How does a small helical protein grip a long surface that is greasy in the middle and charged toward its ends? That is the problem posed by this site on a homeobox domain-containing protein from Rotaria. Leucines, isoleucines and aromatic rings offer nonpolar surface to bury, while the glutamates, lysines and arginines beside them need water or a polar partner.

Target sequence: MVHEDFIWQFFAERAAQFVQVEKNFTNEQIQYLRQYYTTNKCPGIDEIEEIANHLNINGIIYQINLLNWFCGALIAELAVEQRRYEAKITAA

Starting binder, a 76-residue minibinder: NEEEEEEEEEKKKIKKLIKQFLKMIAILLEAQAIALEEMEKNGSSEEAIKEFQKDKKFLQFAFEMALALLRKLNSQ

The two are predicted to dock like this:
Amino acid sequence: MVHEDFIWQFFAERAAQFVQVEKNFTNEQIQYLRQYYTTNKCPGIDEIEEIANHLNINGIIYQINLLNWFCGALIAELAVEQRRYEAKITAA
Amino acid sequence: NEEEEEEEEEKKKIKKLIKQFLKMIAILLEAQAIALEEMEKNGSSEEAIKEFQKDKKFLQFAFEMALALLRKLNSQ
Repeated sequence: MVHEDFIWQFFAERAAQFVQVEKNFTNEQIQYLRQYYTTNKCPGIDEIEEIANHLNINGIIYQINLLNWFCGALIAELAVEQRRYEAKITAA
Repeated sequence: NEEEEEEEEEKKKIKKLIKQFLKMIAILLEAQAIALEEMEKNGSSEEAIKEFQKDKKFLQFAFEMALALLRKLNSQ
């Protein structure tokens, strides 16, 4: 058994920490972030500042909340893609 | 050979997502260092700082785990 299964278990168990950040956003803000994610999954700091300006939020704590949100979205998509990959290698 | 091509495409998607995650974690760690300095300067409570530092340790570990996974996938 490859130890990558333990790594995926770690991310699955810790995804809740990233999800907690969503309580800091309104539903409308989350809809905007989800739309943004479809076009840019890995915003840099300049782009995070642009997102913050669009959402009318300021300060380093809100930038950290935005960064955590994108990390959470990436882990969620990774979990989906990992399940698809596992299905493909076991179907053979 | 369609199955092998689909397997390789899925593997490439996973590698790309891991690389994006590593970049985001690195940016987040830098932002957290700045925020921690501000919290200490502004007199944030010991509990708030301690909770914030738990996030940093988690992110460092998450970074190491993601990097290990990427190395494993690259070796296949």

The binder's first helix runs along the target from Y85 and K88, past L78 and C71, to I60. Its second helix covers the target's N-terminal helix around F10. All structures here are computed, and the effect of each substitution is inferred from those models, not measured. Each mutant is built on the best design so far, called the current lead.

Relative to the starting design, E6M probably binds worse. The binder's E6, early in the first helix, forms a salt bridge with the target's K88. Methionine still lies against that lysine but cannot pair with its charge, which is the likely cost. E6 stays.

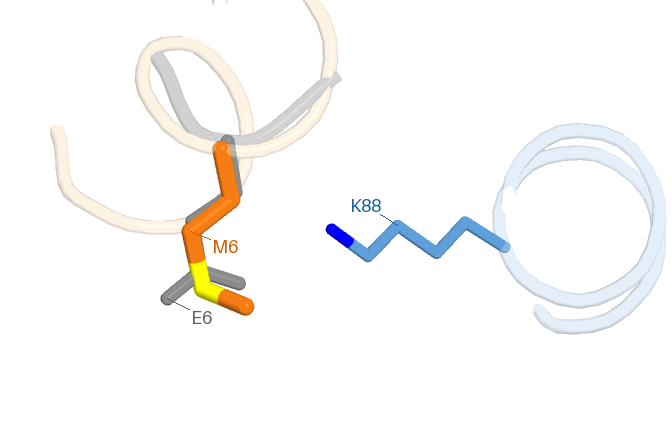
E6M beside the target's K88, with the old side chain in gray, the new one in orange and target residues in blue. These views use one predicted model apiece and draw its polar contacts as dashes; only those that persist from model to model count as bonds in the text.

The predicted verdict on E10G is unchanged binding. One turn along, the binder's E10 rests against the target's R84 and Y85 but sits near the like-charged E81. Glycine gives up almost all that contact along with the repulsion, so the effects may cancel. The substitution is not kept.

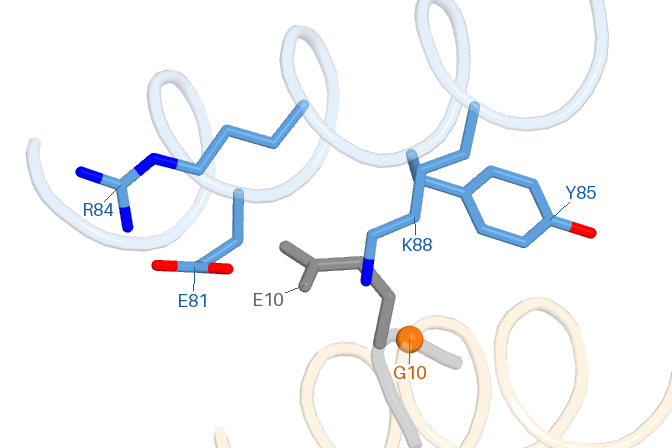
E10G with the target's E81, R84, Y85 and K88.

Swapped into the current lead, E7I is predicted to boost binding. The binder's E7 lies against the target's Y85 and I89, largely nonpolar neighbors for a carboxylate. Isoleucine keeps both contacts and also reaches K88, whose side chain has a hydrocarbon stem. A better hydrophobic match plausibly explains the gain, and this mutant becomes the lead.

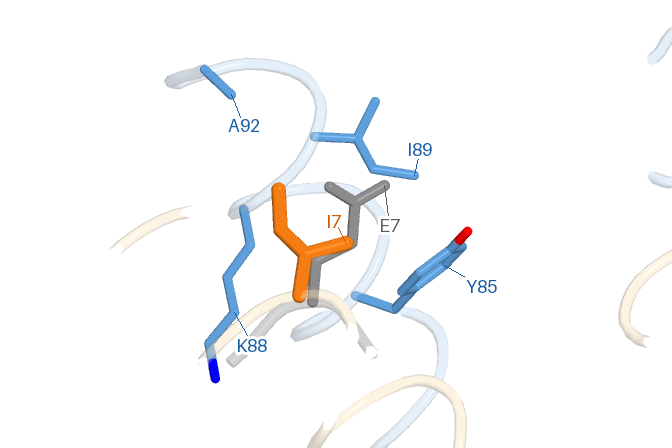
E7I with the target's Y85, K88, I89 and A92.

Together, F21V and L69I make the modelled interaction neither stronger nor weaker. At the center of the first helix, valine retains the target's L74 and I75 but loses the ring's reach to F11, F18 and C71. On the second helix, isoleucine keeps the target's W8 and trades E4 for I7. The contacts do not show why so much shrinkage is tolerated, and neither substitution is kept.

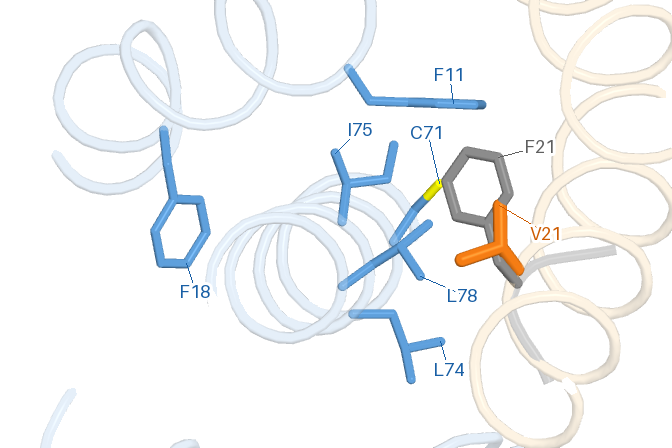
F21V with the target's F11, F18, C71, L74, I75 and L78.

Relative to the current lead, L17A with F52N probably binds far worse. The binder's L17 spans the target's E77, L78 and E81, whereas alanine reaches only L78. The binder's F52, on the second helix, covers the target's I64, whereas asparagine finds no lasting partner. Both remove hydrophobic bulk, so either or both could be responsible. The pair is discarded.

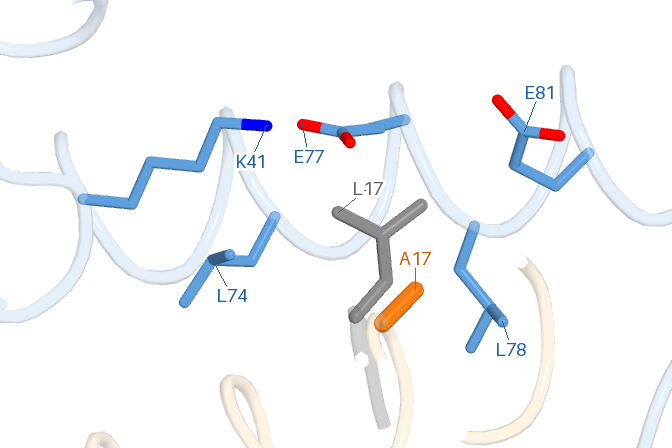
L17A with the target's K41, L74, E77, L78 and E81.

The computed verdict on Q32Y with K72I is improved binding. Late in the first helix, Q32 only grazes the target's I64, and tyrosine lays a ring against it. Late in the second, isoleucine stays against the target's E4 but gives up the lysine's salt bridge. Added nonpolar contact may outweigh that loss, though neither substitution can be credited alone. Both join E7I in the lead.

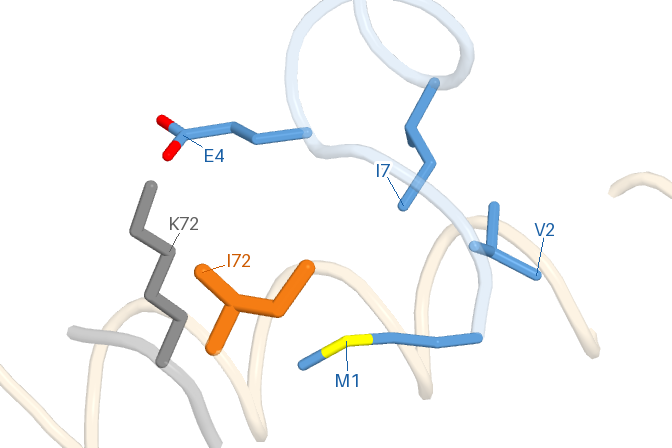
K72I with the target's M1, V2, E4 and I7.

Swapped into this new lead, E10G is not expected to alter binding. The binder's glutamate now touches the target's K88 as well as R84 and Y85, still with E81 nearby, while glycine just brushes Y85. Again the side chain seems to bring little net benefit, and the lead is unchanged.

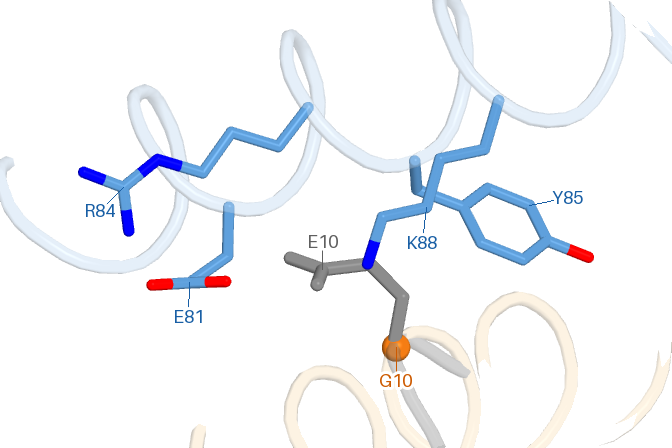
E10G in the updated lead, with the target's E81, R84, Y85 and K88.

Relative to the current lead, E38Q leaves the predicted interaction neither stronger nor weaker. The binder's E38, near the end of the first helix, has no consistent target partner, and glutamine merely skims the target's I60. Charge probably matters little this far out. E38 stays.

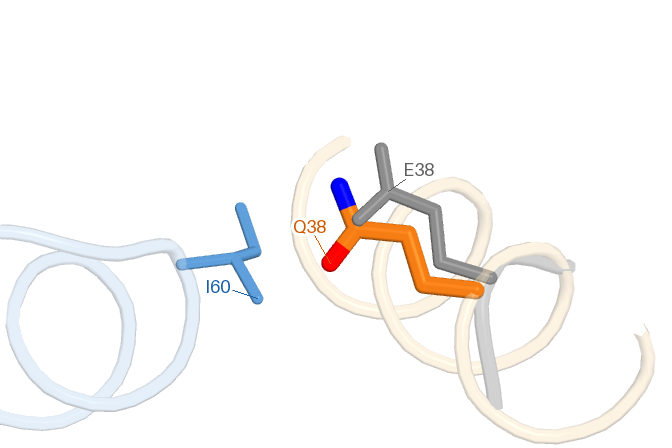
E38Q near the target's I60.

A31L probably binds the same as the current lead. The binder's A31 touches the target's I64, and leucine extends to I45, I60, Q63 and L67 too. Meanwhile, the binder's M24 loses the target's L74. Filling space in one place may loosen the fit in another, and leucine is not adopted.

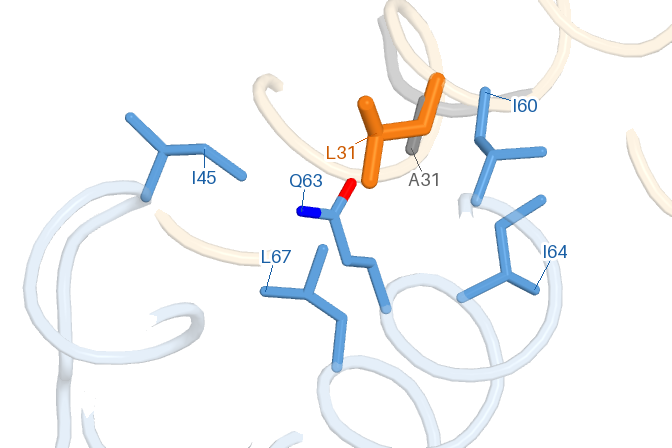
A31L among the target's I45, I60, Q63, I64 and L67.

For K13N, the predicted verdict is unchanged binding. The binder's K13, on the first helix, sits near the like-charged R84 of the target. Asparagine removes that pairing and makes only glancing contact with the target's E81. The repulsion was probably mild, since a flexible lysine can turn toward water. K13 stays.

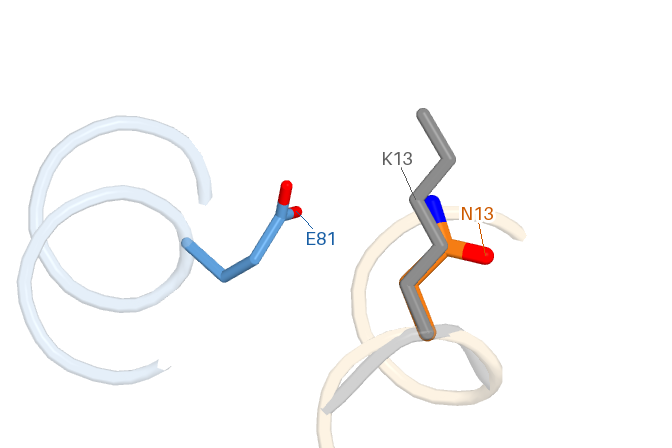
K13N near the target's E81.

Swapped into the current lead, F21Y boosts predicted binding. Tyrosine keeps the binder's ring against the target's F11, C71 and I75, while losing F18 and L74. On the second helix, the binder's F61 gains the target's F6, and L69 gains F11. No hydrogen bond appears for the new hydroxyl, so the local contacts do not explain the gain, though the helices may seat better. F21Y is carried forward.

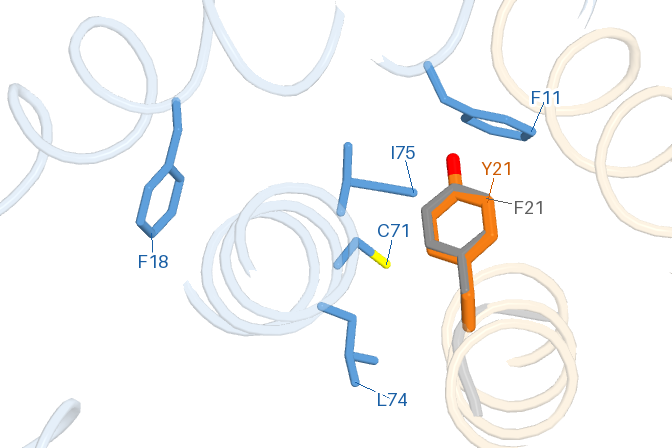
F21Y with the target's F11, F18, C71, L74 and I75.

Relative to the current lead, A35F makes the modelled interaction much weaker. The binder's A35 sits against the target's I60, and phenylalanine adds Q63 and I64. Yet contacts rearrange far along the helix: the binder's Q20, Y21 and I25 lose the target's L74, F11 and C71, respectively, while M24 gains partners. The ring probably wedges the helix out of position, so alanine stays.

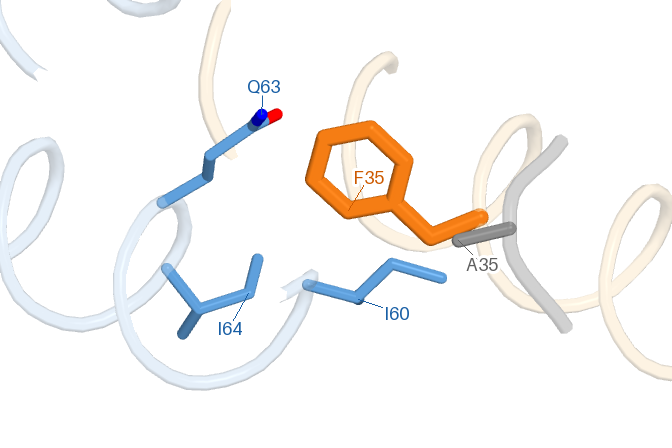
A35F with the target's I60, Q63 and I64, with the old binder superimposed on the new pose.

E10H probably binds the same as the current lead. In this background, the binder's E10 forms a salt bridge with the target's K88 while still lying near E81. Histidine hydrogen-bonds to E81 and touches R84, Y85 and K88, but forfeits the bridge. As with glycine, gains and losses seem to balance, and E10 is retained.

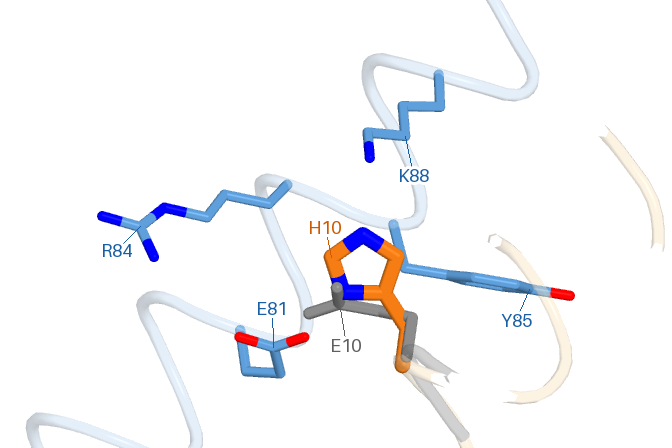
E10H with the target's E81, R84, Y85 and K88.

The computed verdict on Y21H is reduced binding. Histidine keeps the target's C71 and I75 and hydrogen-bonds to R14, but it loses F11, as does the binder's M65. Since valine also lost F11 without an overall penalty, albeit in a double mutant, that loss may not be the whole cause. A more polar ring may simply suit this greasy center poorly. Y21 stays.

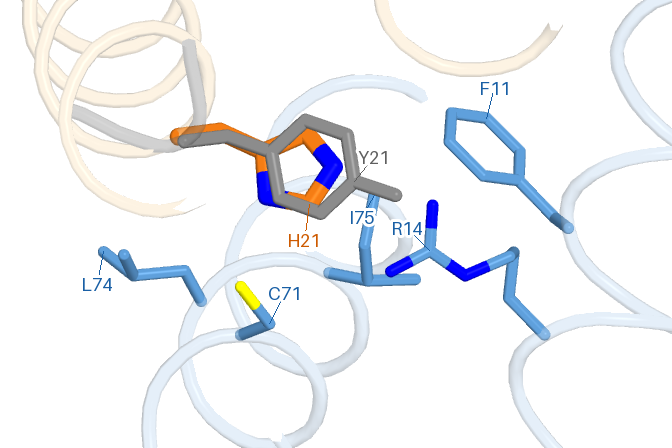
Y21H with the target's F11, R14, C71, L74 and I75.

Swapped into the current lead, F58Y does not alter predicted binding. On the binder's second helix, either ring lies against the target's F10 and R14. The added hydroxyl finds no new partner, suggesting that the ring itself does the work. F58 is kept.

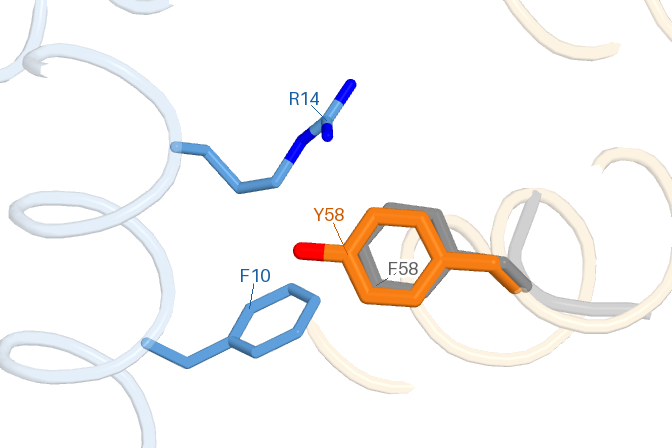
F58Y against the target's F10 and R14.

Combined, Y21W and I72L are expected to make the interaction weaker. Tryptophan keeps the tyrosine's partners, adds the target's F18 and L74, and hydrogen-bonds to the backbone of C71. Leucine touches the target's E4 just as isoleucine does. However, the binder's F61 and M65 lose the target's F6 and F11, respectively. The larger ring may displace the second helix, although leucine cannot be ruled out. Neither is kept.

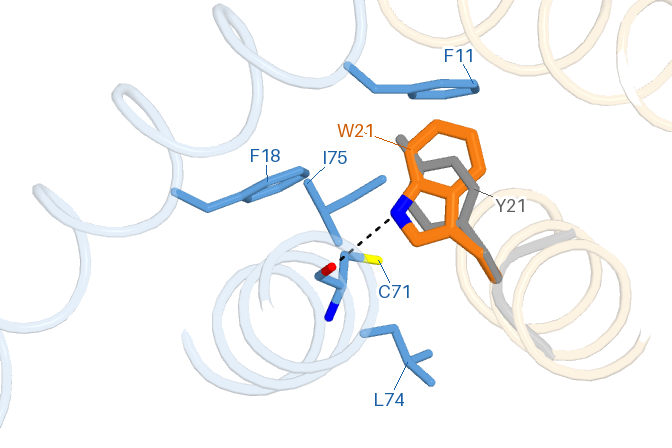
Y21W with the target's F11, F18, C71, L74 and I75.

Relative to the current lead, I72Y probably binds the same. Tyrosine lies against the target's E4 as isoleucine does, while the binder's Q76 loses its hydrogen bond to that glutamate. This edge position seems to have room for a ring but little use for one. I72 stays.

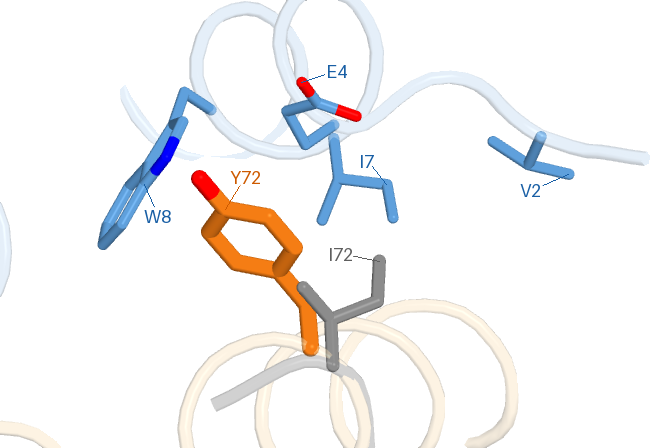
I72Y with the target's V2, E4, I7 and W8.

The predicted verdict on I25T with I34E is unchanged binding. On the first helix, I25 touches the target's C71 and I34 touches I60, and the polar replacements keep only faint contact with each. These isoleucines may be flanking residues that bury little surface. The pair is not adopted.

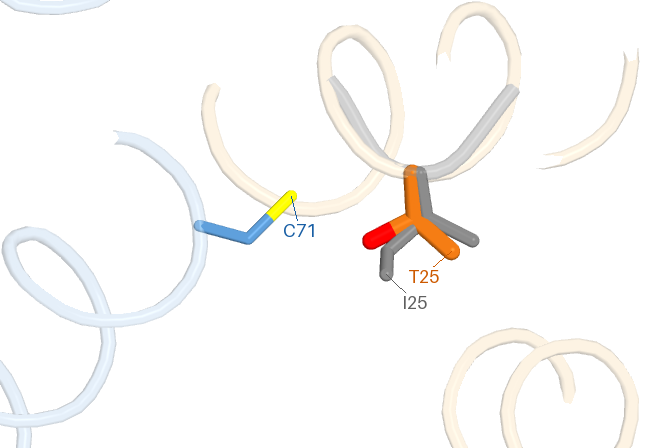
I25T beside the target's C71.

Swapped into the current lead, A31I leaves computed binding unaltered. Alanine now only brushes the target's I60, I64 and L67, whereas isoleucine presses against them and I45. In exchange, the binder's M24, L28 and I34 lose the target's L74, N68 and I60, respectively. As with leucine, extra bulk seems to redistribute contact along the helix, and A31 stays.

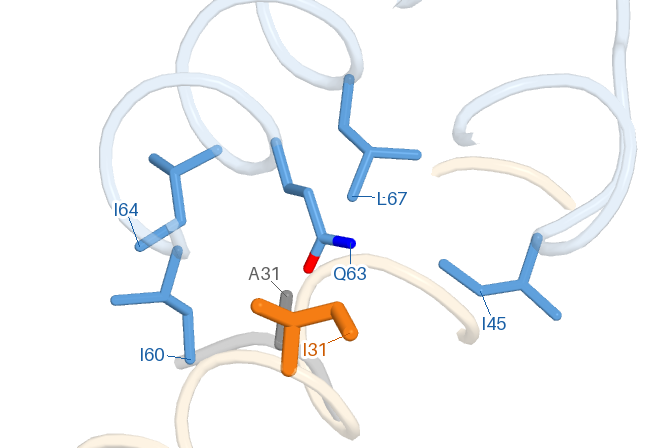
A31I among the target's I45, I60, Q63, I64 and L67.

The best design overall carries E7I, F21Y, Q32Y and K72I. It is predicted to bind far better than the starting design, and its interface is modelled with confidence.

Final binder: NEEEEEIEEEKKKIKKLIKQYLKMIAILLEAYAIALEEMEKNGSSEEAIKEFQKDKKFLQFAFEMALALLRILNSQ

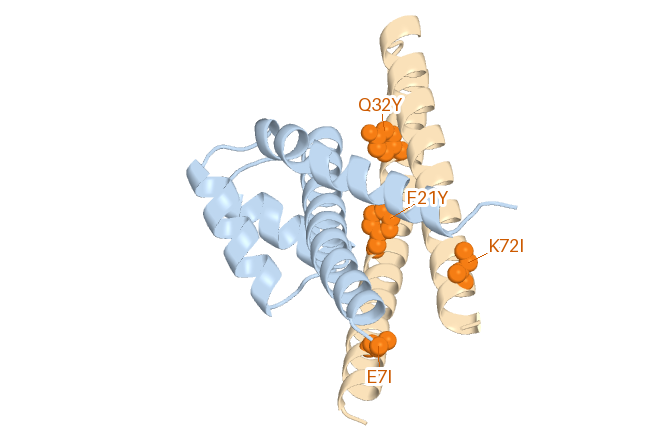
The final complex, with the target in pale blue, the binder in pale orange and side chains that differ from the start as orange spheres.

For this target, the predictions favor well-fitted hydrophobic contact along both binder helices. They prefer isoleucine to glutamate at binder position 7, beside the target's K88 and I89, and tyrosine at 21, against the target's F11, C71 and I75. They support tyrosine at 32 with isoleucine at 72, and keeping L17 and F52, though each was tested as a pair. The binder's M24, L28, F58, F61, M65 and L69 supply much of the remaining nonpolar contact, but their individual importance is not established. Among the charges, glutamate at 6, near the target's K88, appears worth keeping, while binder positions 10, 13 and 38 tolerate the substitutions tried.

The predictions argue against a bulky ring at binder position 35, where alanine fits against the target's I60, and against histidine and possibly tryptophan at 21. Larger aliphatic side chains at 31 bring no expected gain. Here, extra contacts seem to help only when the rest of the binder can stay seated.